# Nanobody replacements against bacterial ribonuclease P protein

Target, the bacterial ribonuclease P protein component: MNSSSISSDSDNLDFKKLLKIGRKFRIKGIDIFFNENKNIKRFKLGVIVSKKVSNLAVVRNRQRRLIKEIVRLDFTDLYNKEFLFLVKKDILDLDFNRIRKELSIFRKHITDEKTNTKITTNSD

Starting nanobody, numbered sequentially along the chain: EVQLVESGGGLVQPGGSLRLSCAASGRTSDIYNIGWFRQAPGQEREFVALILLIIDSTDYSDSAKGRFTISRDNAKNTVYLQMNSLKPEDTGVYFCAANVDDDSFPWYWGQGTQVTVSS

Predicted structure:
């Protein structure tokens, strides 16, 4: 996996980089690794569903699709971002609306962080 | 909490080999990433090699590729760094480090083991 070898938007995400040095945020059922990337107009999303959630690929693929659909619906007006979501076993305790609520916590965080970072970083 | 104890450092001639070991204890099931960093005198600590357990993959620095191999013995909770074709530039203190599934995703560090490559 190599972020410099771009062939398509979904293939560009550097999972190793995000897992190694990406910024981290936790919500119920999902650990999120994220970074800024000026080469990305809007955002790129990768979703890993742990085999601890299910050893059945059909179940993991359904969870992956569900999360991508929520992001498609709710993650508007985000630019220059790359996200890797690690879906953990706790996701099975949450229904669609609760997952959507949890993801909104992250979305608010990166919006508020941009504002806070602008204020605190400029004092440096 | 995770504790990491390195061993296997020493003095070796250029072109030689060493195998470093890192024994992990504590909440080892919570480790996301585990591997090796190094620090030469007067320089910043730099990445050498890492196992990314979430994707069952490894990553190496440019200087390590082709010469070093990272591996893990799950039964012993031990991570190894096999270092071949050692150069004087590899001299430094080698630290085992683990990134852990906990609040704030902390990195835990061992105390380091000295590797000296000199004739």
């Amino acid at each position: 996996m190599n972020s410099s070898s771009i062939s398509s938007d979904s293939d560009n995400l550097d999972f190793k980089k995000l897992l190694k040095i990406g910024r981290k945020f936790r919500i119920k059922g999902i650990d999120i690794f994220f970074n800024e990337n000026k080469n990305i107009k809007r955002f790129k999303l990768g979703v890993i569903v742990s085999k601890k959630v299910s050893n059945l690929a059909v179940v993991r693929n359904r969870q992956r699709r569900l999360i991508k659909e929520i992001v498609r619906l709710d993650f508007t007006d985000l630019y220059n971002k790359e996200f890797l979501f690690l879906v953990k076993k706790d996701i099975l305790d949450l229904d669609f609306n609760r997952i959507r609520k949890e993801l909104s916590i992250f979305r608010k965080h990166i919006t508020d962080e941009k504002t806070n970072t602008k204020i605190t970083t400029n004092s440096d | 909490e995770v504790q990491l104890v390195e061993s296997g450092g020493g003095l070796v001639q250029p072109g030689g080999s060493l195998r470093l070991s890192c024994a992990a204890s504590g909440r080892t099931s919570d480790i996301y990433n585990i591997g090796w960093f190094r620090q030469a005198p007067g320089q910043e600590r730099e990445f050498v090699a890492l196992i990314l357990l979430i994707i069952d993959s490894t990553d190496y620095s440019d200087s390590a590729k082709g010469r070093f191999t990272i591996s893990r013995d799950n039964a012993k909770n031990t991570v190894y760094l096999q270092m071949n074709s050692l150069k004087p530039e590899d001299t430094g203190v080698y630290f085992c480090a683990a990134n852990v599934d906990d609040d704030s995703f902390p990195w835990y560090w061992g105390q380091g083991t000295q590797v000296t490559v000199s004739s």

All structures and binding outcomes here were computed rather than measured.

## Y32V+L52I

Binder Y32 (CDR1) hydrogen-bonded to target D31 and lay against F33 and L86, while binder L52 (CDR2) touched target K16, L19 and K20. Following Y32V+L52I, predicted binding was weaker, so the starting sequence remained the working design. The candidate could not be placed reliably. Valine lacks tyrosine's reach and hydroxyl, but either replacement could have been responsible.

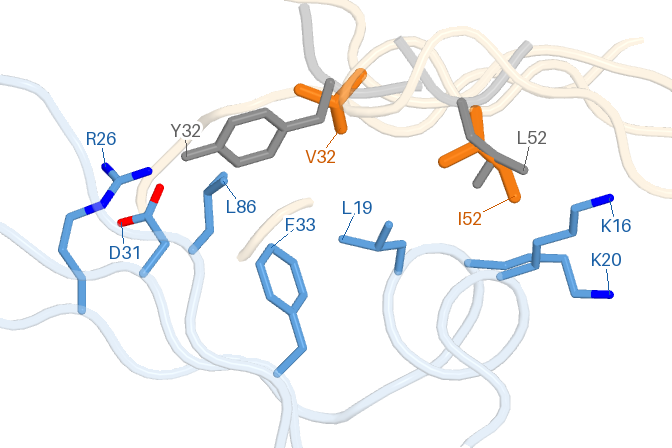
Y32V+L52I near target K16, L19, K20, D31, F33 and L86, with old side chains gray, new ones orange and target residues blue. The close-ups each come from a single predicted structure, whose polar contacts are dashed; the description keeps to bonds found in a majority of the models.

## I55V

Binder I55 (CDR2) rested on L19 in a target helix. The computed verdict on I55V was a loss. No dependable pose emerged; valine, one carbon smaller, may have reached this hydrophobic surface less well.

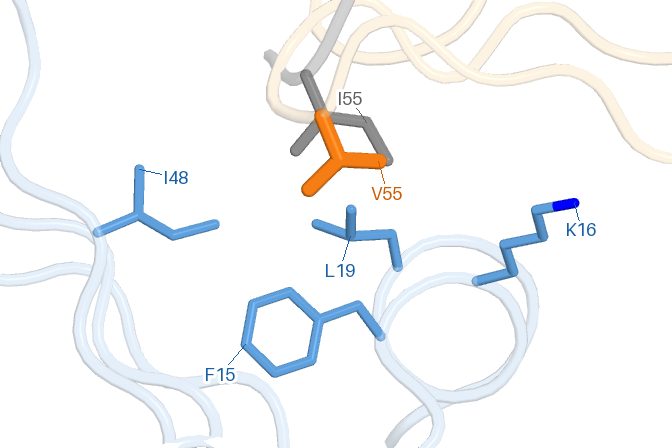
I55V near target F15, K16, L19 and I48.

## F105L

Binder F105 (CDR3) covered target strand residues K24, F25, R26 and D31. Given F105L, the candidate was expected to fall short of the working design. Its placement was uncertain. A flat ring probably suited the long lysine and arginine side chains better than leucine did.

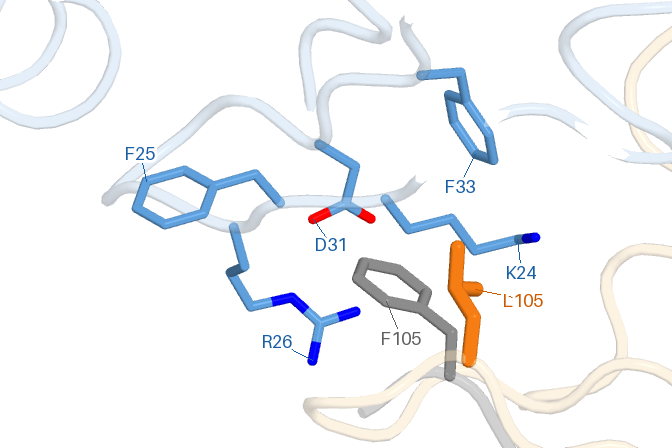
F105L laid onto the earlier design's pose, near target K24, F25, R26, D31 and F33.

## N99D

Binder N99 (CDR3) only grazed target L19 and K24. Between N99D and the working design, the predicted advantage went to the working design. The candidate found no convincing pose. Despite the nearby lysine, a charge may have been costly beside hydrophobic L19.

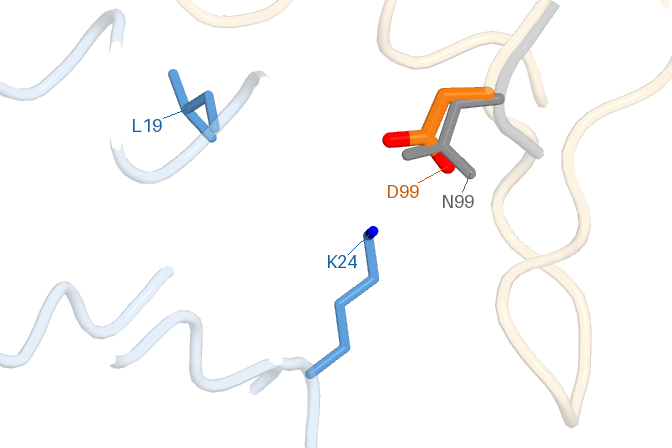
N99D near target L19 and K24.

## L52F+D103E

Binder L52 lay against target K16, L19 and K20, and binder D103 (CDR3) brushed target R26. Following L52F+D103E, predicted binding was stronger, and this became the working design. Both positions kept the same partners. The larger ring may have covered the helix more fully, but neither replacement could be credited alone.

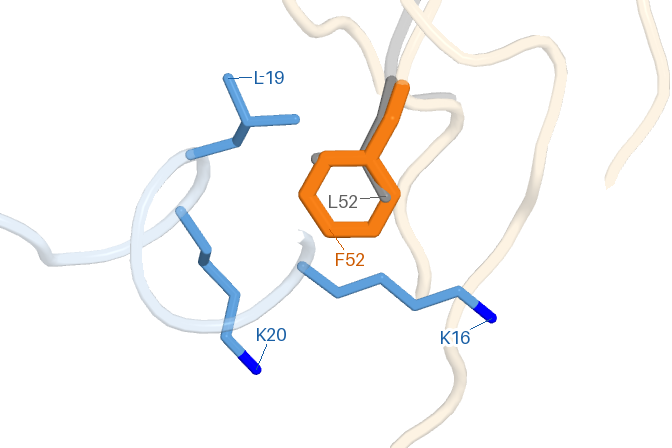
L52F near target K16, L19 and K20.

## D102S

Binder D102 (CDR3) hydrogen-bonded to target R26 through its backbone. The computed verdict on D102S was a gain, and it was carried forward. S102 kept that bond, which needs no particular side chain, so the contacts did not explain the improvement.

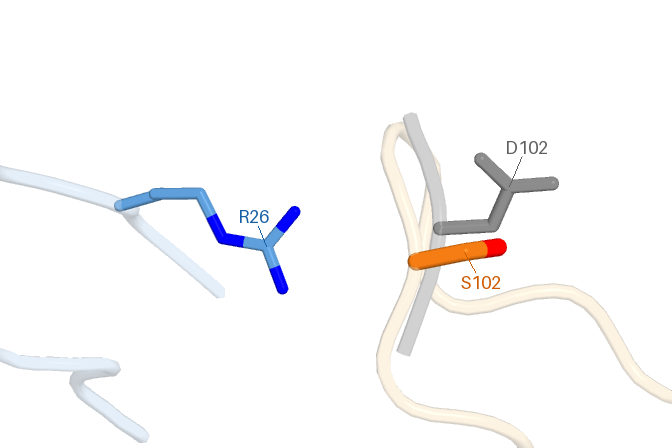
D102S near target R26.

## P106Y

Binder P106 (CDR3) had no lasting target contact. Given P106Y, the candidate was expected to fall far short of the working design. Y106 met T120 near the target's C-terminus, and binder S102 lost its bond to target R26. This suggested a shifted binding arrangement in this sequence background.

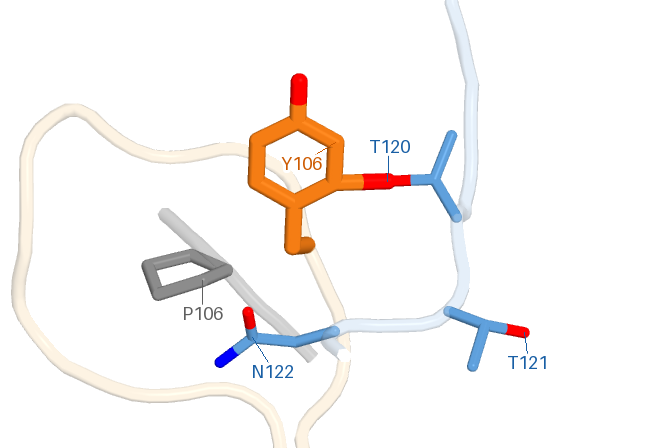
P106Y with the old binder laid onto the new pose, near target T120, T121 and N122.

## S104V

Binder S104 (CDR3) made no consistent contact with the target. Comparing S104V with the working design, the predicted advantage lay heavily with the working design. V104 made none either, leaving the loss unexplained by contacts. Its branched side chain may have disturbed the loop's shape.

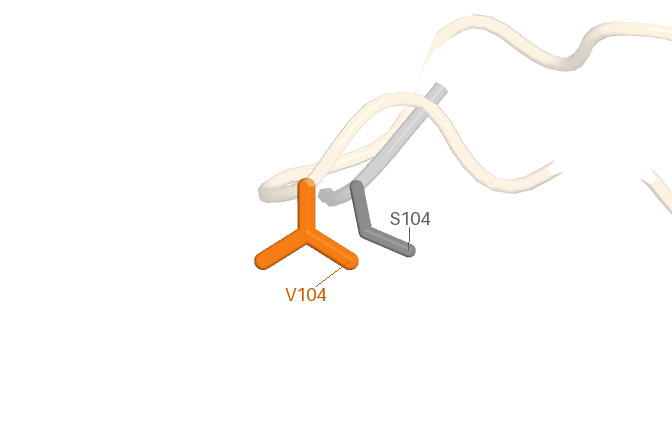
S104V, with no target residue close enough to draw.

## L50E

Binder L50 (CDR2) leaned on target K20. Following L50E, predicted binding was much weaker, with no trustworthy pose. Glutamate could in principle pair with lysine, but this position apparently served better as a nonpolar support for the lysine's carbon chain.

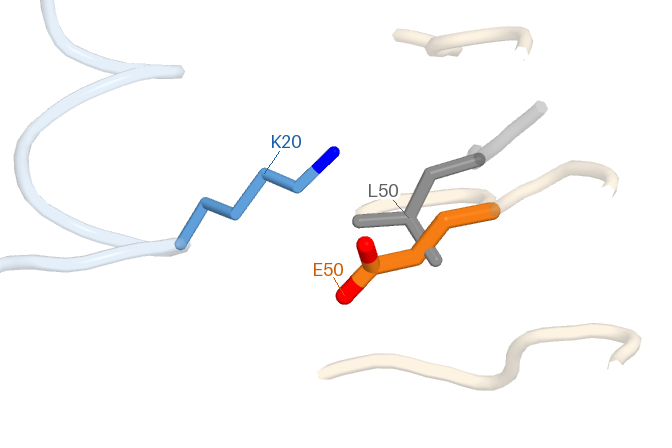
L50E near target K20.

## I54L+S57V

In CDR2, binder I54 touched target I48 and L86, and binder S57 hydrogen-bonded to target K16. The computed verdict on I54L+S57V was a large loss, and the pose was unresolved. Valine removed the serine hydroxyl and leucine moved the side chain's branch point; their effects could not be separated.

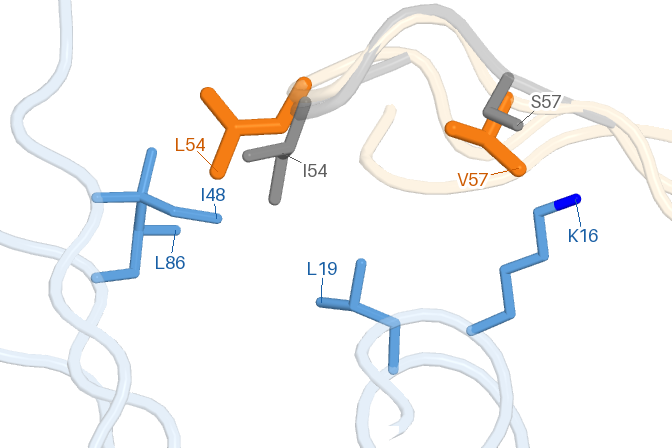
I54L+S57V laid onto the earlier design's pose, near target K16, L19, I48 and L86.

## F52E

Binder F52 spanned target K16, L19 and K20. Given F52E, the candidate was expected to bind far less well than the working design. It could not be positioned with confidence. The two lysines probably did not compensate for replacing a nonpolar cover over L19 with a charge.

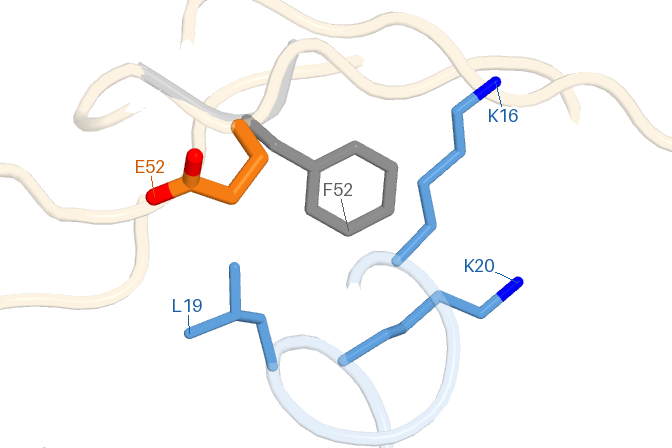
F52E near target K16, L19 and K20.

## I54T

Binder I54 sat against the target's strand residues I48 and L86. With I54T set against the working design, predictions strongly favored the working design. T54 retained only L86. Binder I55 traded target F15 for I48, and binder D59 picked up target K16. Smaller, polar threonine seemed a poor filler for this hydrophobic patch.

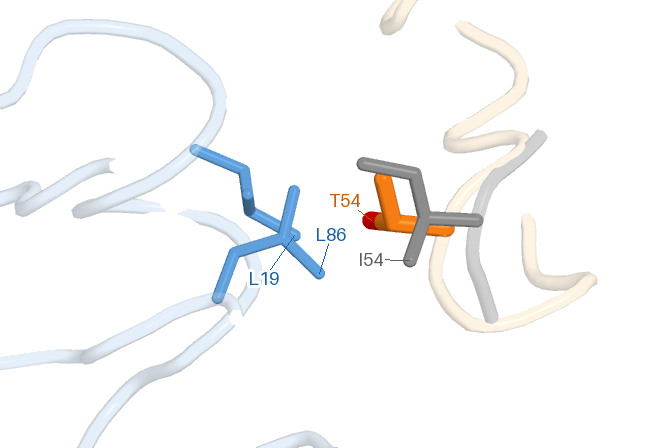
I54T with the old binder laid onto the new pose, near target L19 and L86.

## D59G

Binder D59 (CDR2) formed a salt bridge with target K20. Following D59G, predicted binding was much weaker, and no reliable pose was found. Glycine removed the charge pair and may also have loosened the backbone.

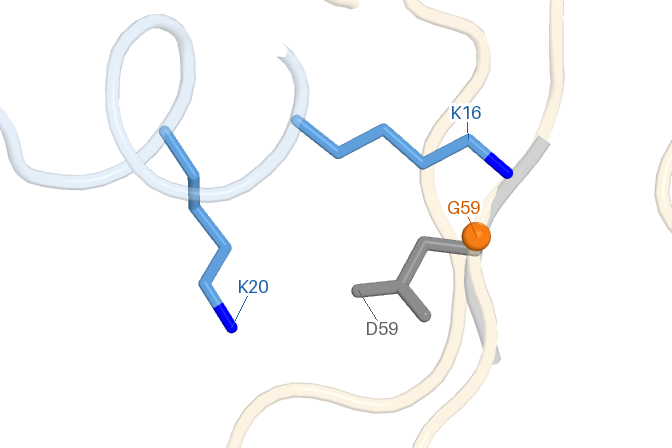
D59G near target K16 and K20.

## N99L

Binder N99 still made only glancing contact with target L19 and K24. The computed verdict on N99L was a gain, and it joined the working design. L99 settled against target K24 and F33, while binder D59 added contact with target K16 and binder F105 with target F25. Together with N99D, this suggested a site that preferred nonpolar packing to charge.

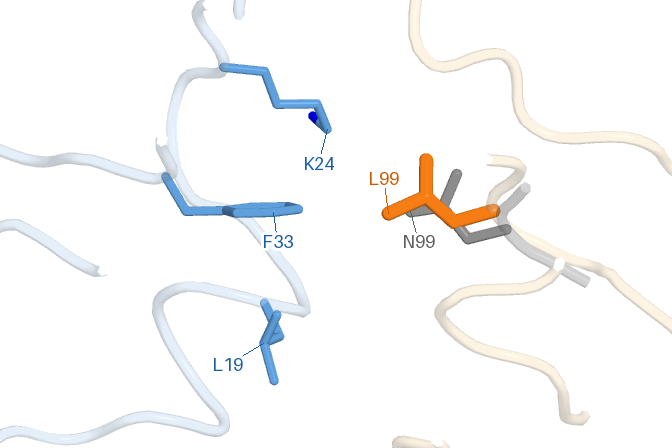
N99L near target L19, K24 and F33.

## L53W+S104V

Neither binder L53 (CDR2) nor S104 touched the target consistently. Given L53W+S104V, the candidate was expected to trail the working design by a wide margin. Neither new residue engaged the target, and binder I54 lost target I48. The result matched the earlier loss with S104V, though tryptophan could have contributed.

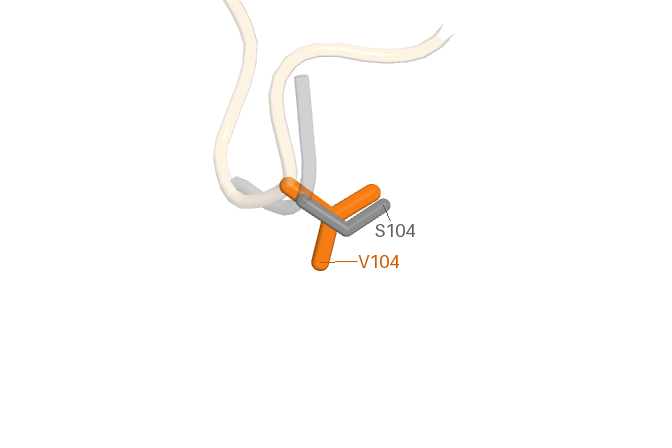
S104V, with no target residue within drawing range.

## L53W+P106Y

Binder L53 and P106 both lacked stable target contacts. L53W+P106Y against the working design was roughly a tie in predicted binding, and the pair was not adopted. W53 stayed clear of the target, and Y106 skimmed target K24. Binder D30 gained a salt bridge with target K52, binder Y32 shifted its packing from target F33 to D31, and binder D59 lost target K16. These changes may have balanced out.

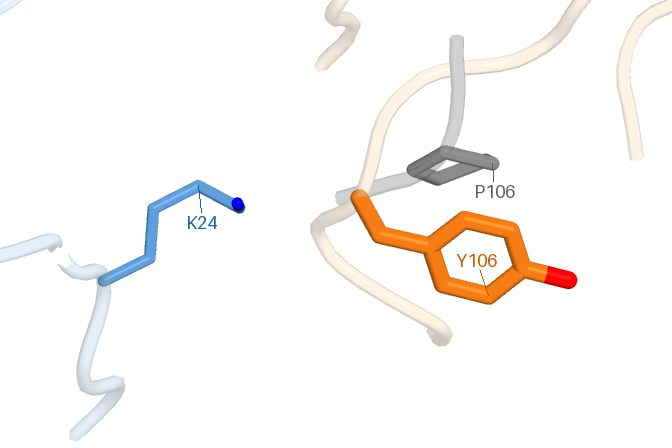
P106Y near target K24.

## L53W

Binder L53, which had no regular target partner, was replaced alone. Following L53W, predicted binding was weaker, so L53 stayed. W53 found no partner either, and binder Y32 added packing against target D31, which did not explain the loss. P106Y had apparently offset this cost in the preceding candidate, so its effect seemed to depend on the surrounding sequence.

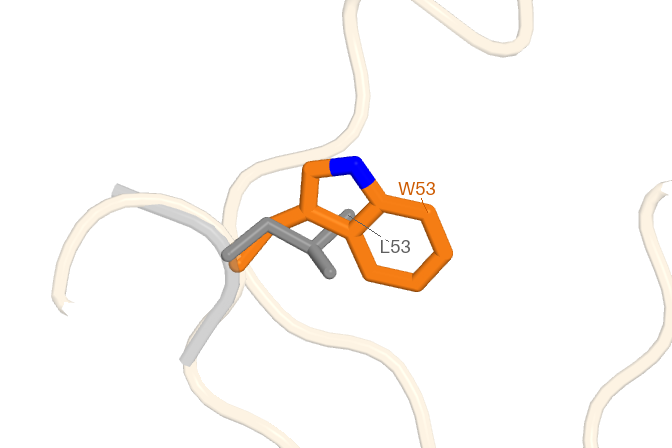
L53W, with no target residue near enough to show.

## F52L+S102D

Binder F52 touched target K16, L19 and K20, and binder S102 held its backbone bond to target R26. The computed verdict on F52L+S102D, which restored both starting residues, was about neutral, and the working design stood. L52 kept K16 and L19 but not K20, and D102 kept the bond. Binder I54 gained target L19 and F33, and binder Y32 packed against target D31, while binder L99 lost F33. With L99 and E103 present, the interface seemed able to accommodate either pair.

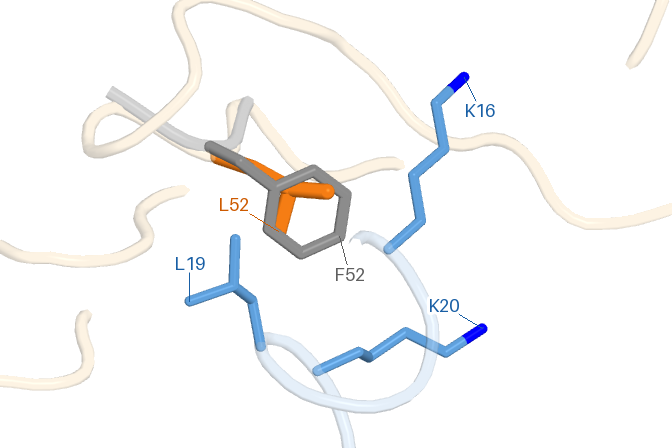
F52L near target K16, L19 and K20.

## The final design

The best design overall carried L52F+N99L+D102S+D103E. It was predicted to bind far better than the starting nanobody, with moderate confidence in the modelled interface.

Final sequence: EVQLVESGGGLVQPGGSLRLSCAASGRTSDIYNIGWFRQAPGQEREFVALIFLIIDSTDYSDSAKGRFTISRDNAKNTVYLQMNSLKPEDTGVYFCAALVDSESFPWYWGQGTQVTVSS

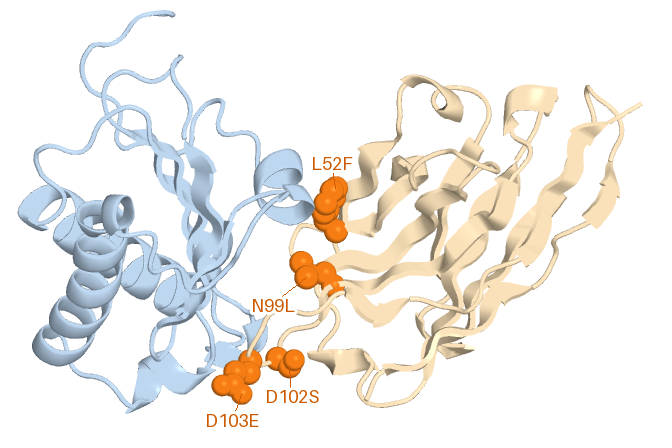
The whole final complex, with the target pale blue, the binder pale orange and side chains that differ from the start as orange spheres.

## What the predictions favor

On the target helix bearing F15, K16, L19 and K20, the predictions favored hydrophobic cover: binder L50, phenylalanine or leucine at 52, and I55, with framework F47 also against K20. Polar partners complemented this cover. Binder D59 paired with target K20, binder S57 and the T58 backbone hydrogen-bonded to target K16, and binder N33 bonded to the backbone of target L19.

On the target strands, they favored nonpolar bulk: binder I54 against I48 and L86, binder L99 against K24 and F33, and the ring of binder F105 across K24 to R26. Binder Y32 supplied both a ring and a hydrogen bond to target D31. Binder D101 formed salt bridges with target R26 and K88, though it lay near the like-charged D31, and position 102 contributed through its backbone. Y32, N33, F47, S57, T58 and D101 were never replaced alone, so their roles rested mainly on modelled contacts.

The predictions disfavored acids at binder positions 50, 52 and 99, even beside target lysines, as well as smaller side chains at 54, 55 and 105 and glycine at 59. Positions without steady contacts also called for care: valine at 104 and tryptophan at 53 each weakened predicted binding alone, and tyrosine at 106 was tolerated in only one of two backgrounds.